# A helical minibinder against a bacterial acetyltransferase

Our target was a bacterial acetyltransferase, an enzyme that transfers an acetyl group onto a substrate. The site lay along one of its helices and the following loop, with neighbouring segments forming a rim.

The target sequence: MTANVERASRPDAAGAEHRESARFEIRRLARADIPELIDLCREHAVYEGAIYEETGQADRLADALFGAAPSLHGWFVLQSGAACGFMTATIDFATWTARSFVHMDCLYLRPEARGKGAGRALIASLRDFARQRDCDLIQWQTPPSNELGIRFYDGIGAVNKPKLRYFLNV

The starting binder, 79 residues long: GARARLRDVYRAERRSDGEPDSQSGKEARLALLLLLRALFGSDSAEYKEYQIRIVKEFSRESMKEIIRELEAAVRAAEQ

Predicted structure:
Amino acid sequence: MTANVERASRPDAAGAEHRESARFEIRRLARADIPELIDLCREHAVYEGAIYEETGQADRLADALFGAAPSLHGWFVLQSGAACGFMTATIDFATWTARSFVHMDCLYLRPEARGKGAGRALIASLRDFARQRDCDLIQWQTPPSNELGIRFYDGIGAVNKPKLRYFLNV
Amino acid sequence: GARARLRDVYRAERRSDGEPDSQSGKEARLALLLLLRALFGSDSAEYKEYQIRIVKEFSRESMKEIIRELEAAVRAAEQ
Repeated sequence: MTANVERASRPDAAGAEHRESARFEIRRLARADIPELIDLCREHAVYEGAIYEETGQADRLADALFGAAPSLHGWFVLQSGAACGFMTATIDFATWTARSFVHMDCLYLRPEARGKGAGRALIASLRDFARQRDCDLIQWQTPPSNELGIRFYDGIGAVNKPKLRYFLNV
Repeated sequence: GARARLRDVYRAERRSDGEPDSQSGKEARLALLLLLRALFGSDSAEYKEYQIRIVKEFSRESMKEIIRELEAAVRAAEQ
């Protein structure tokens, strides 16, 4: 639920120390990726202090990603052919503007991939996805305690607004 | 392997300030989870039970207990 972001990532913009980045491949999730996606989801949840419950996630994720009317979209970032992070997003709708927007639900990198441009590569893919869907806005949330994530998001030019997130059981 | 993950756990423990929600605490929890997966696999009862301890009962004291238990498991796995 809460996005996780790479530790202490710096923009590659002019004026920042530029290092030759590790090579990262970004690709869409495929059905065969579900087991590794679940491992990454659990890592993300535990990192954020949550229990990852494993009651049918594989089947529900497969339906959401690859069913007749997909409600979830996903990417891996890979280094040397091995997944080292993932991102998921949904398309949501804003009543006031009557426009769709992209909601980033998860962004997680394994520790060894952090601070090397993988997060920026995932965001670039998400921007391409948004453009393909005629969305001009991407939104997400992160807890205030996610200092690394907030630095990364500020560094890519995102703007934050404080809000309370409410949960109501039904 | 498990030995390499155990070394990561020792590094994370040395860096940890004992606060579960700090950056170093989050890193320690992740290091422990990765060791658990290497030892027991994602589907094991041990992995699920330790996940609860790592998340719900995490403290400097519980981290030390878990590390001692996992050290023994690493040694057993090397037999």

On the target, the helix offered the charges of Asp39, Arg42, Glu43 and Glu48 around the more hydrophobic Val46 and Tyr47. The binder laid its second helix along this stretch, while its third reached the target loop around Ile51.

Every structure and outcome here was computed, not measured. Each round mutated the best design so far, which I will call the template.

## The third helix and the target loop

We began with Q51Y, and in the prediction this variant looked like a worse binder than the template. The binder's Gln51 had rested against target Arg42 and Val46 and hydrogen-bonded to the backbone of target Tyr52. With tyrosine, no reliable binding arrangement emerged, perhaps because a rigid ring could not fit where the slender amide had.

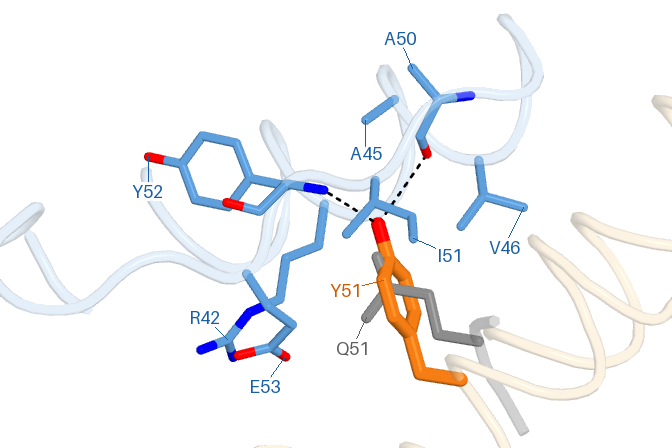
Q51Y, with the old side chain in gray, the new one in orange, and target residues including Arg42, Val46 and Tyr52 in blue. The close-ups each come from a single predicted structure, whose polar contacts are dashed; the discussion ignores those that don't recur across predictions.

Under I52V, predicted binding was essentially unaffected. The binder's Ile52 had leaned on target Ile51, and valine, one carbon smaller, only grazed it. That contact apparently mattered little, and the template stayed as it was.

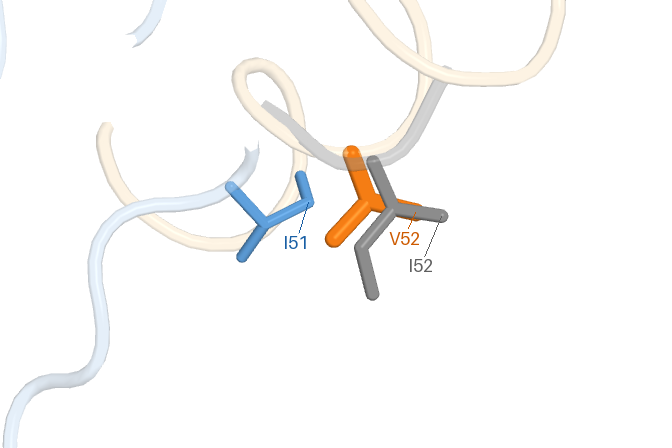
I52V beside target Ile51.

Next came Y47R, which, per the model, probably lowered affinity. The binder's own Tyr47 had lain against target Arg42, and the variant could not be placed with confidence. Replacing an aromatic partner with another positive charge plausibly introduced repulsion.

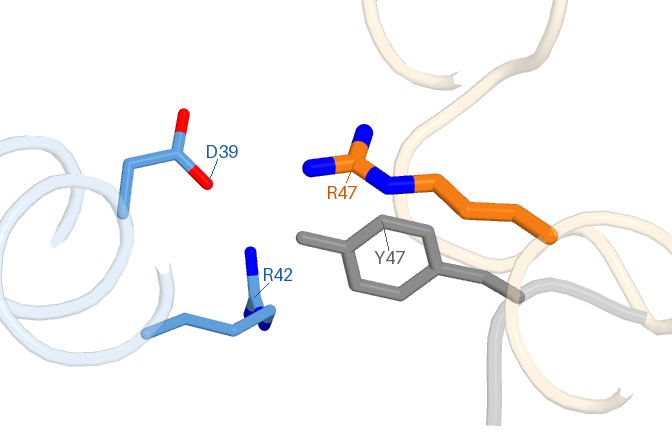
Y47R with target Asp39 and Arg42.

The sequence containing D21E and Q51Y was predicted to bind far more loosely. The binder's Asp21 sat in a loop without a steady target contact, while tyrosine again removed the Gln51 amide. The pair fared worse than Q51Y alone, for reasons the contacts did not reveal.

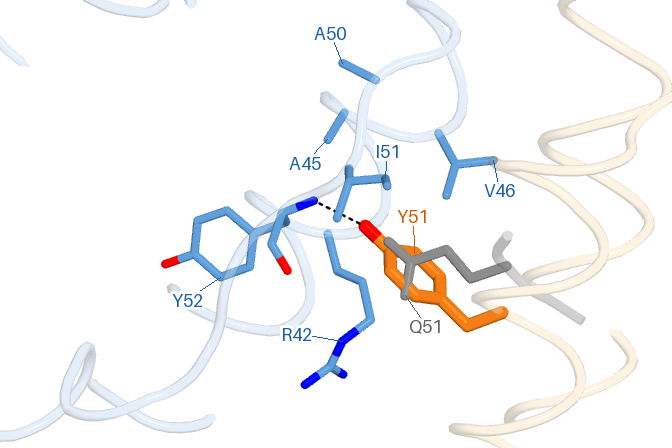
Q51Y in the double mutant, near target Arg42, Val46 and Tyr52.

All told, the Q51W variant was expected to bind far more weakly. No dependable complex emerged, and tryptophan's still larger ring reinforced the suspicion that there was little room beside target Val46 and Tyr52.

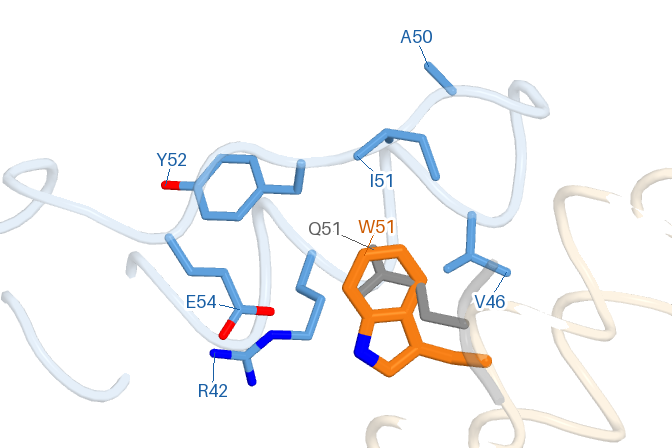
Q51W among target Arg42, Val46, Tyr52 and Glu54.

## Along the target helix and its end

Combining R37K with Q51Y gave what looked, in the model, like a much worse binder than the template. Arg37, on the binder's second helix, had formed salt bridges with target Asp39 and Glu43. Lysine kept the charge without arginine's broad hydrogen-bonding head, but Q51Y was already unfavourable, so we could not blame lysine alone.

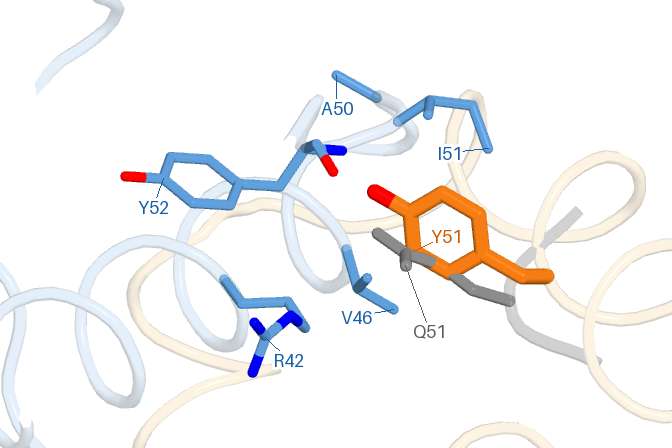
Q51Y near target Arg42, Val46 and Tyr52, with the variant overlaid on the template's pose.

Under R29E with Q51D, computed binding was far worse. The binder's Arg29 had hydrogen-bonded to the backbone of target Val46 and Tyr47, as binder Gln51 had to that of target Tyr52. Carboxylates cannot donate hydrogen bonds to backbone carbonyls, and an acidic surface might repel them, so either mutation could have contributed.

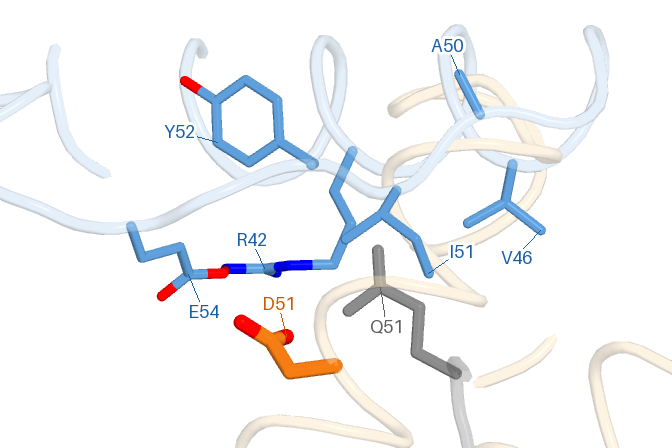
Q51D near target Arg42, Tyr52 and Glu54, with the variant overlaid on the template's pose.

Per the model, Y47W with V55R probably lowered affinity sharply. The binder's Val55 had nestled among target Val46, Gly49, Ala50 and Ile51, a nonpolar patch that seemed ill suited to a long, charged arginine. The larger ring facing target Arg42 may also have cost something.

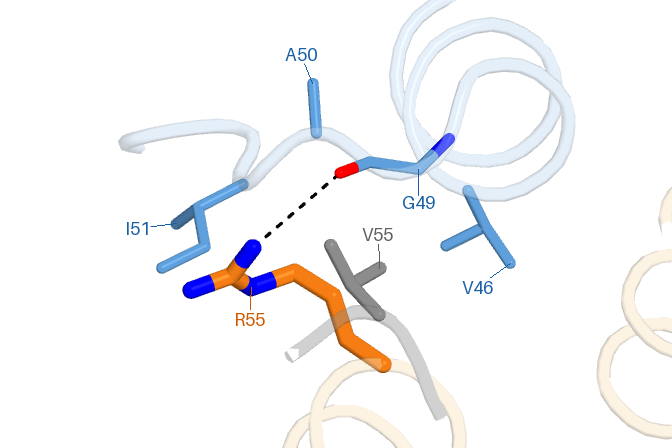
V55R against target Val46, Gly49, Ala50 and Ile51.

The sequence containing R37Y bound far more loosely in the prediction, with no trustworthy placement on the target. This round isolated binder Arg37. Neutral tyrosine could not replace its salt bridges to target Asp39 and Glu43, which suggested that positive charge mattered there.

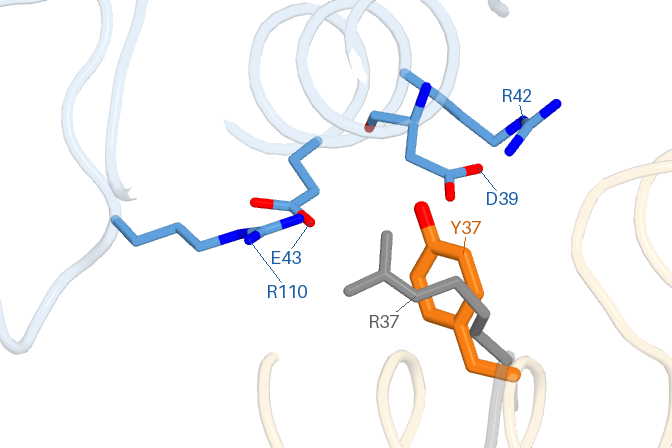
R37Y near target Asp39, Glu43 and Arg110, with the variant overlaid on the template's pose.

## Around the target's Tyr47

The variant carrying Q23Y and R29L was, all told, expected to bind more weakly. The binder's Gln23 had hydrogen-bonded to target Tyr47 and touched target Leu148. Tyrosine changed that geometry, while leucine could not supply the hydrogen bonds of binder Arg29, and their effects could not be separated.

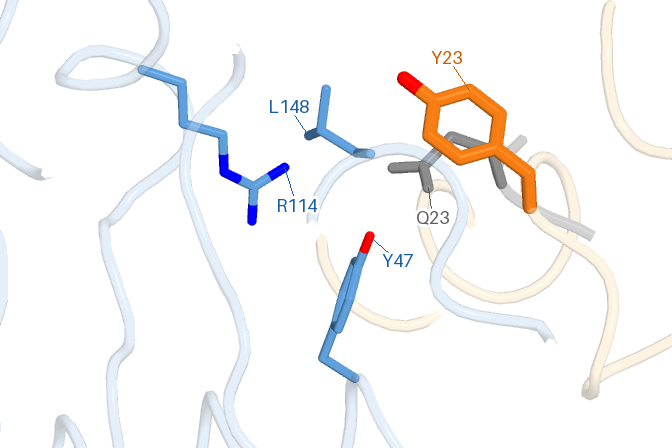
Q23Y with target Tyr47, Arg114 and Leu148.

With E27Q and R29I, the modelled design looked like a far worse binder than the template. The binder's Glu27 had only brushed target Tyr47 and Arg114, so losing Arg29's hold on the target backbone seemed the likelier cause. That remained an inference, since position 29 had not been changed alone.

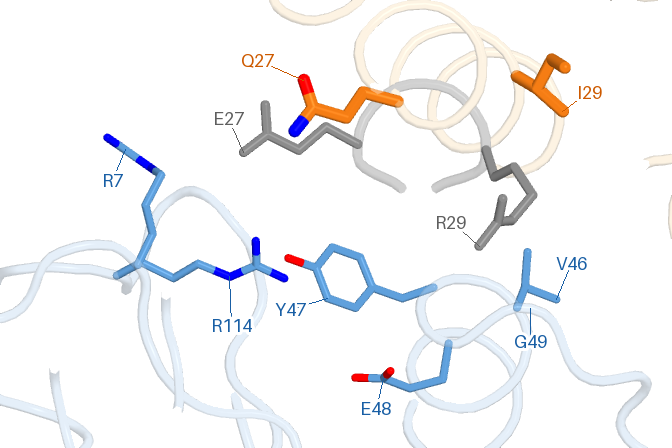
E27Q and R29I near target Val46, Tyr47 and Arg114, with the variant overlaid on the template's pose.

## The margins of the interface

Under V9A with I52V, predicted binding was far better, and this variant became the template. Binder position 9, in the first helix, had no steady target contact before or after, and Val52 again only skimmed target Ile51. Elsewhere, binder Gln23 gained packing and a backbone hydrogen bond with target Glu147, while binder Arg37 lost its salt bridge to target Glu43.

Since I52V alone had been neutral, the gain pointed to V9A or to the combination. A smaller side chain may have let the binder's helices settle differently, but the contacts at the mutated positions did not explain the result.

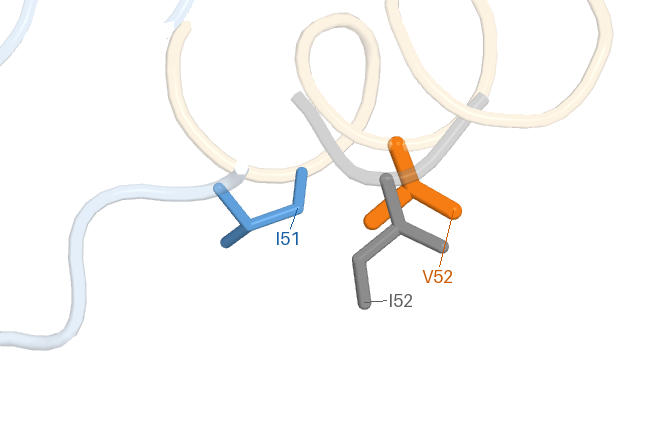
I52V in the double mutant, beside target Ile51.

## The binding faces of the second and third helices

On this new template, L33F probably lowered affinity, according to the model. The binder's Leu33 had sat against target Glu43 and Val46, whereas phenylalanine met Arg42 and Val46. Binder Arg37 regained its bridge to target Glu43, but binder Arg5 lost one to target Glu112, and binder Gln23 let go of target Glu147. The ring may have wedged the binder away from the rim.

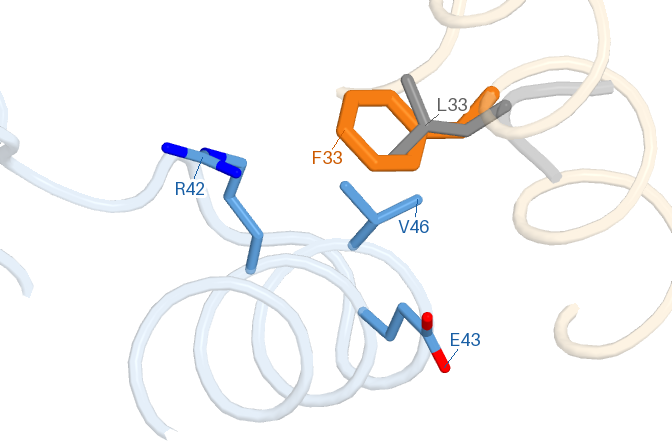
L33F with target Arg42, Glu43 and Val46.

The sequence containing K26T and L33G was computed to bind far more loosely, with no convincing complex. The binder's Lys26 had formed a salt bridge with target Glu48, hydrogen-bonded to target Ser145 and lain along target Tyr47. Threonine lacked its reach and charge, while glycine removed Leu33's packing and may have destabilised the binder helix. Either could have been responsible.

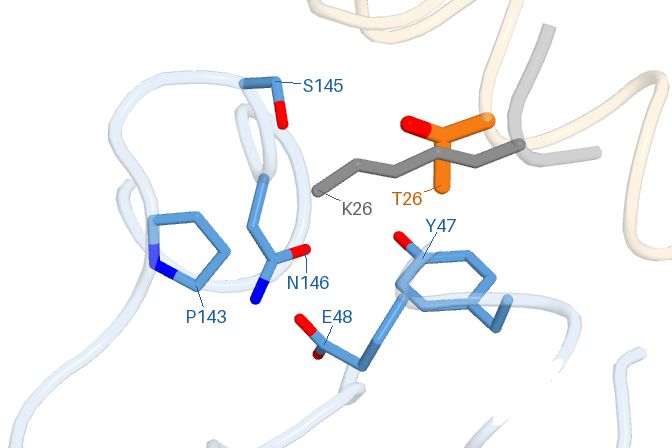
K26T near target Tyr47, Glu48 and Ser145.

All told, the Y47M and V55E variant was predicted to bind much more weakly. Methionine removed the binder's aromatic partner for target Arg42, and glutamate brought a charge to the nonpolar patch around target Val46 and Ile51. Burying a carboxylate is usually costly, though we could not apportion the loss.

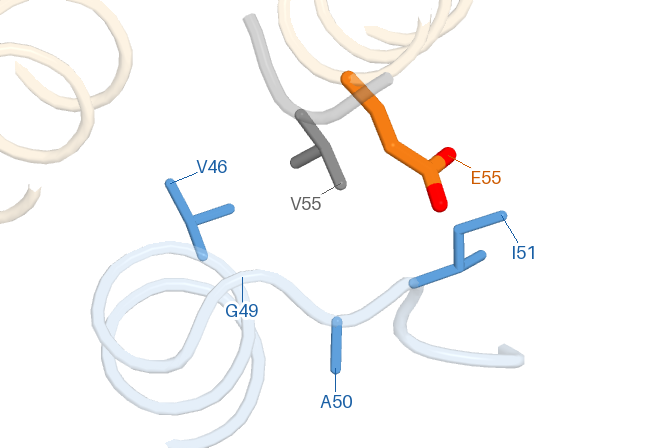
V55E against target Val46, Gly49, Ala50 and Ile51.

The L33A variant looked, in the prediction, like a better binder than the template, and replaced it. Alanine kept the contact with target Val46 and gave up that with Glu43. Binder Arg29 now packed against target Val46, binder Arg37 recovered its bridge to target Glu43, and binder Ser42 hydrogen-bonded to target Arg42.

In exchange, binder Lys26 lost its hydrogen bond to target Ser145, and binder Gln51 left target Arg42 and Val46. A small, helix-favouring residue may have allowed closer seating than leucine or phenylalanine, without glycine's flexibility.

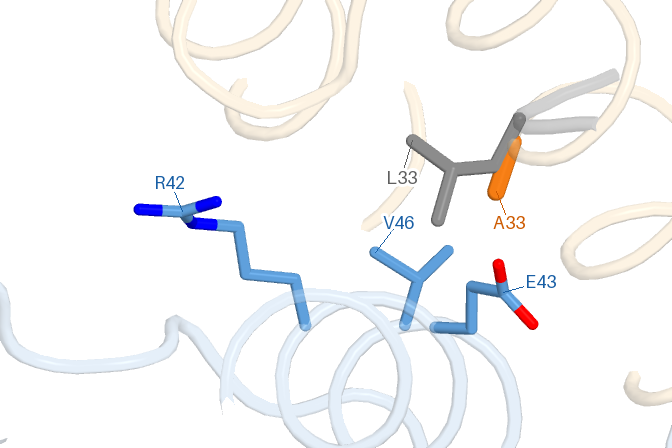
L33A with target Arg42, Glu43 and Val46.

Under Q51Y, now made on this template, modelled binding was far worse. The binder's Gln51 had by then been resting only against target Ile51, yet tyrosine again left the complex uncertain. That suggested a problem of space, beyond the loss of any hydrogen bond.

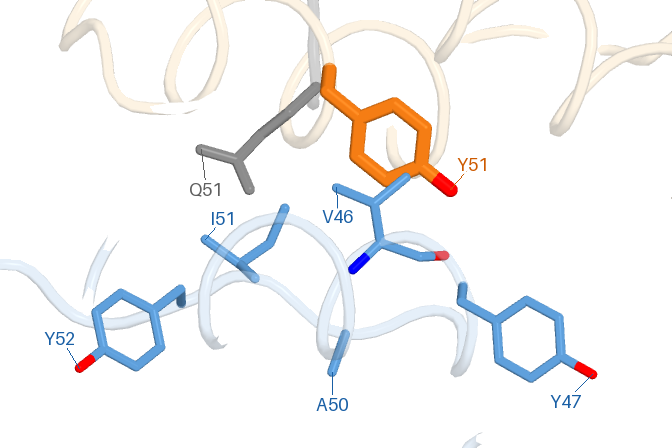
Q51Y near target Val46, Ile51 and Tyr52, with the variant overlaid on the template's pose.

## The interface as a whole

The best design carried V9A, L33A and I52V, and was predicted to bind far better than the start, with a confidently modelled interface.

Its sequence: GARARLRDAYRAERRSDGEPDSQSGKEARLALALLLRALFGSDSAEYKEYQVRIVKEFSRESMKEIIRELEAAVRAAEQ

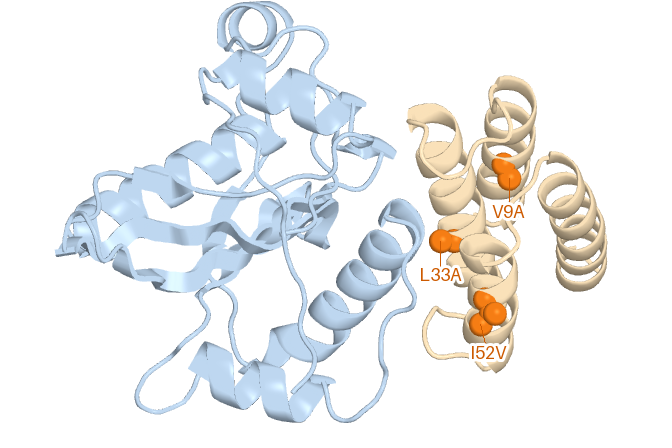
The final complex, with the target in pale blue, the binder in pale orange, and side chains that differ from the start as orange spheres.

So what did this target want? Along the binder's second helix, the predictions favoured long, positive side chains: Lys26 for target Glu48, Arg29 for the backbone of target Val46 and Tyr47, and Arg37 for target Glu43. Of these, only Arg37 was tested alone. Binder Leu30 and Leu34, never mutated, packed against target Glu43 and Pro111, while position 33 did best with alanine. At the rim, binder Gln23 hydrogen-bonded to target Tyr47, Glu147 and Leu148, and binder Arg5 and Glu27 paired with target Glu112 and Arg114, respectively.

On the binder's third helix, the predictions favoured Tyr47 against target Arg42, a slim, neutral Gln51, and a compact, hydrophobic Val55 against the target loop. They argued against aromatic rings at binder positions 33, 37 and 51, and against arginine at 47. More tentatively, from paired mutations, they also argued against putting a charge at 55 or giving up the positive side chains at 26 and 29.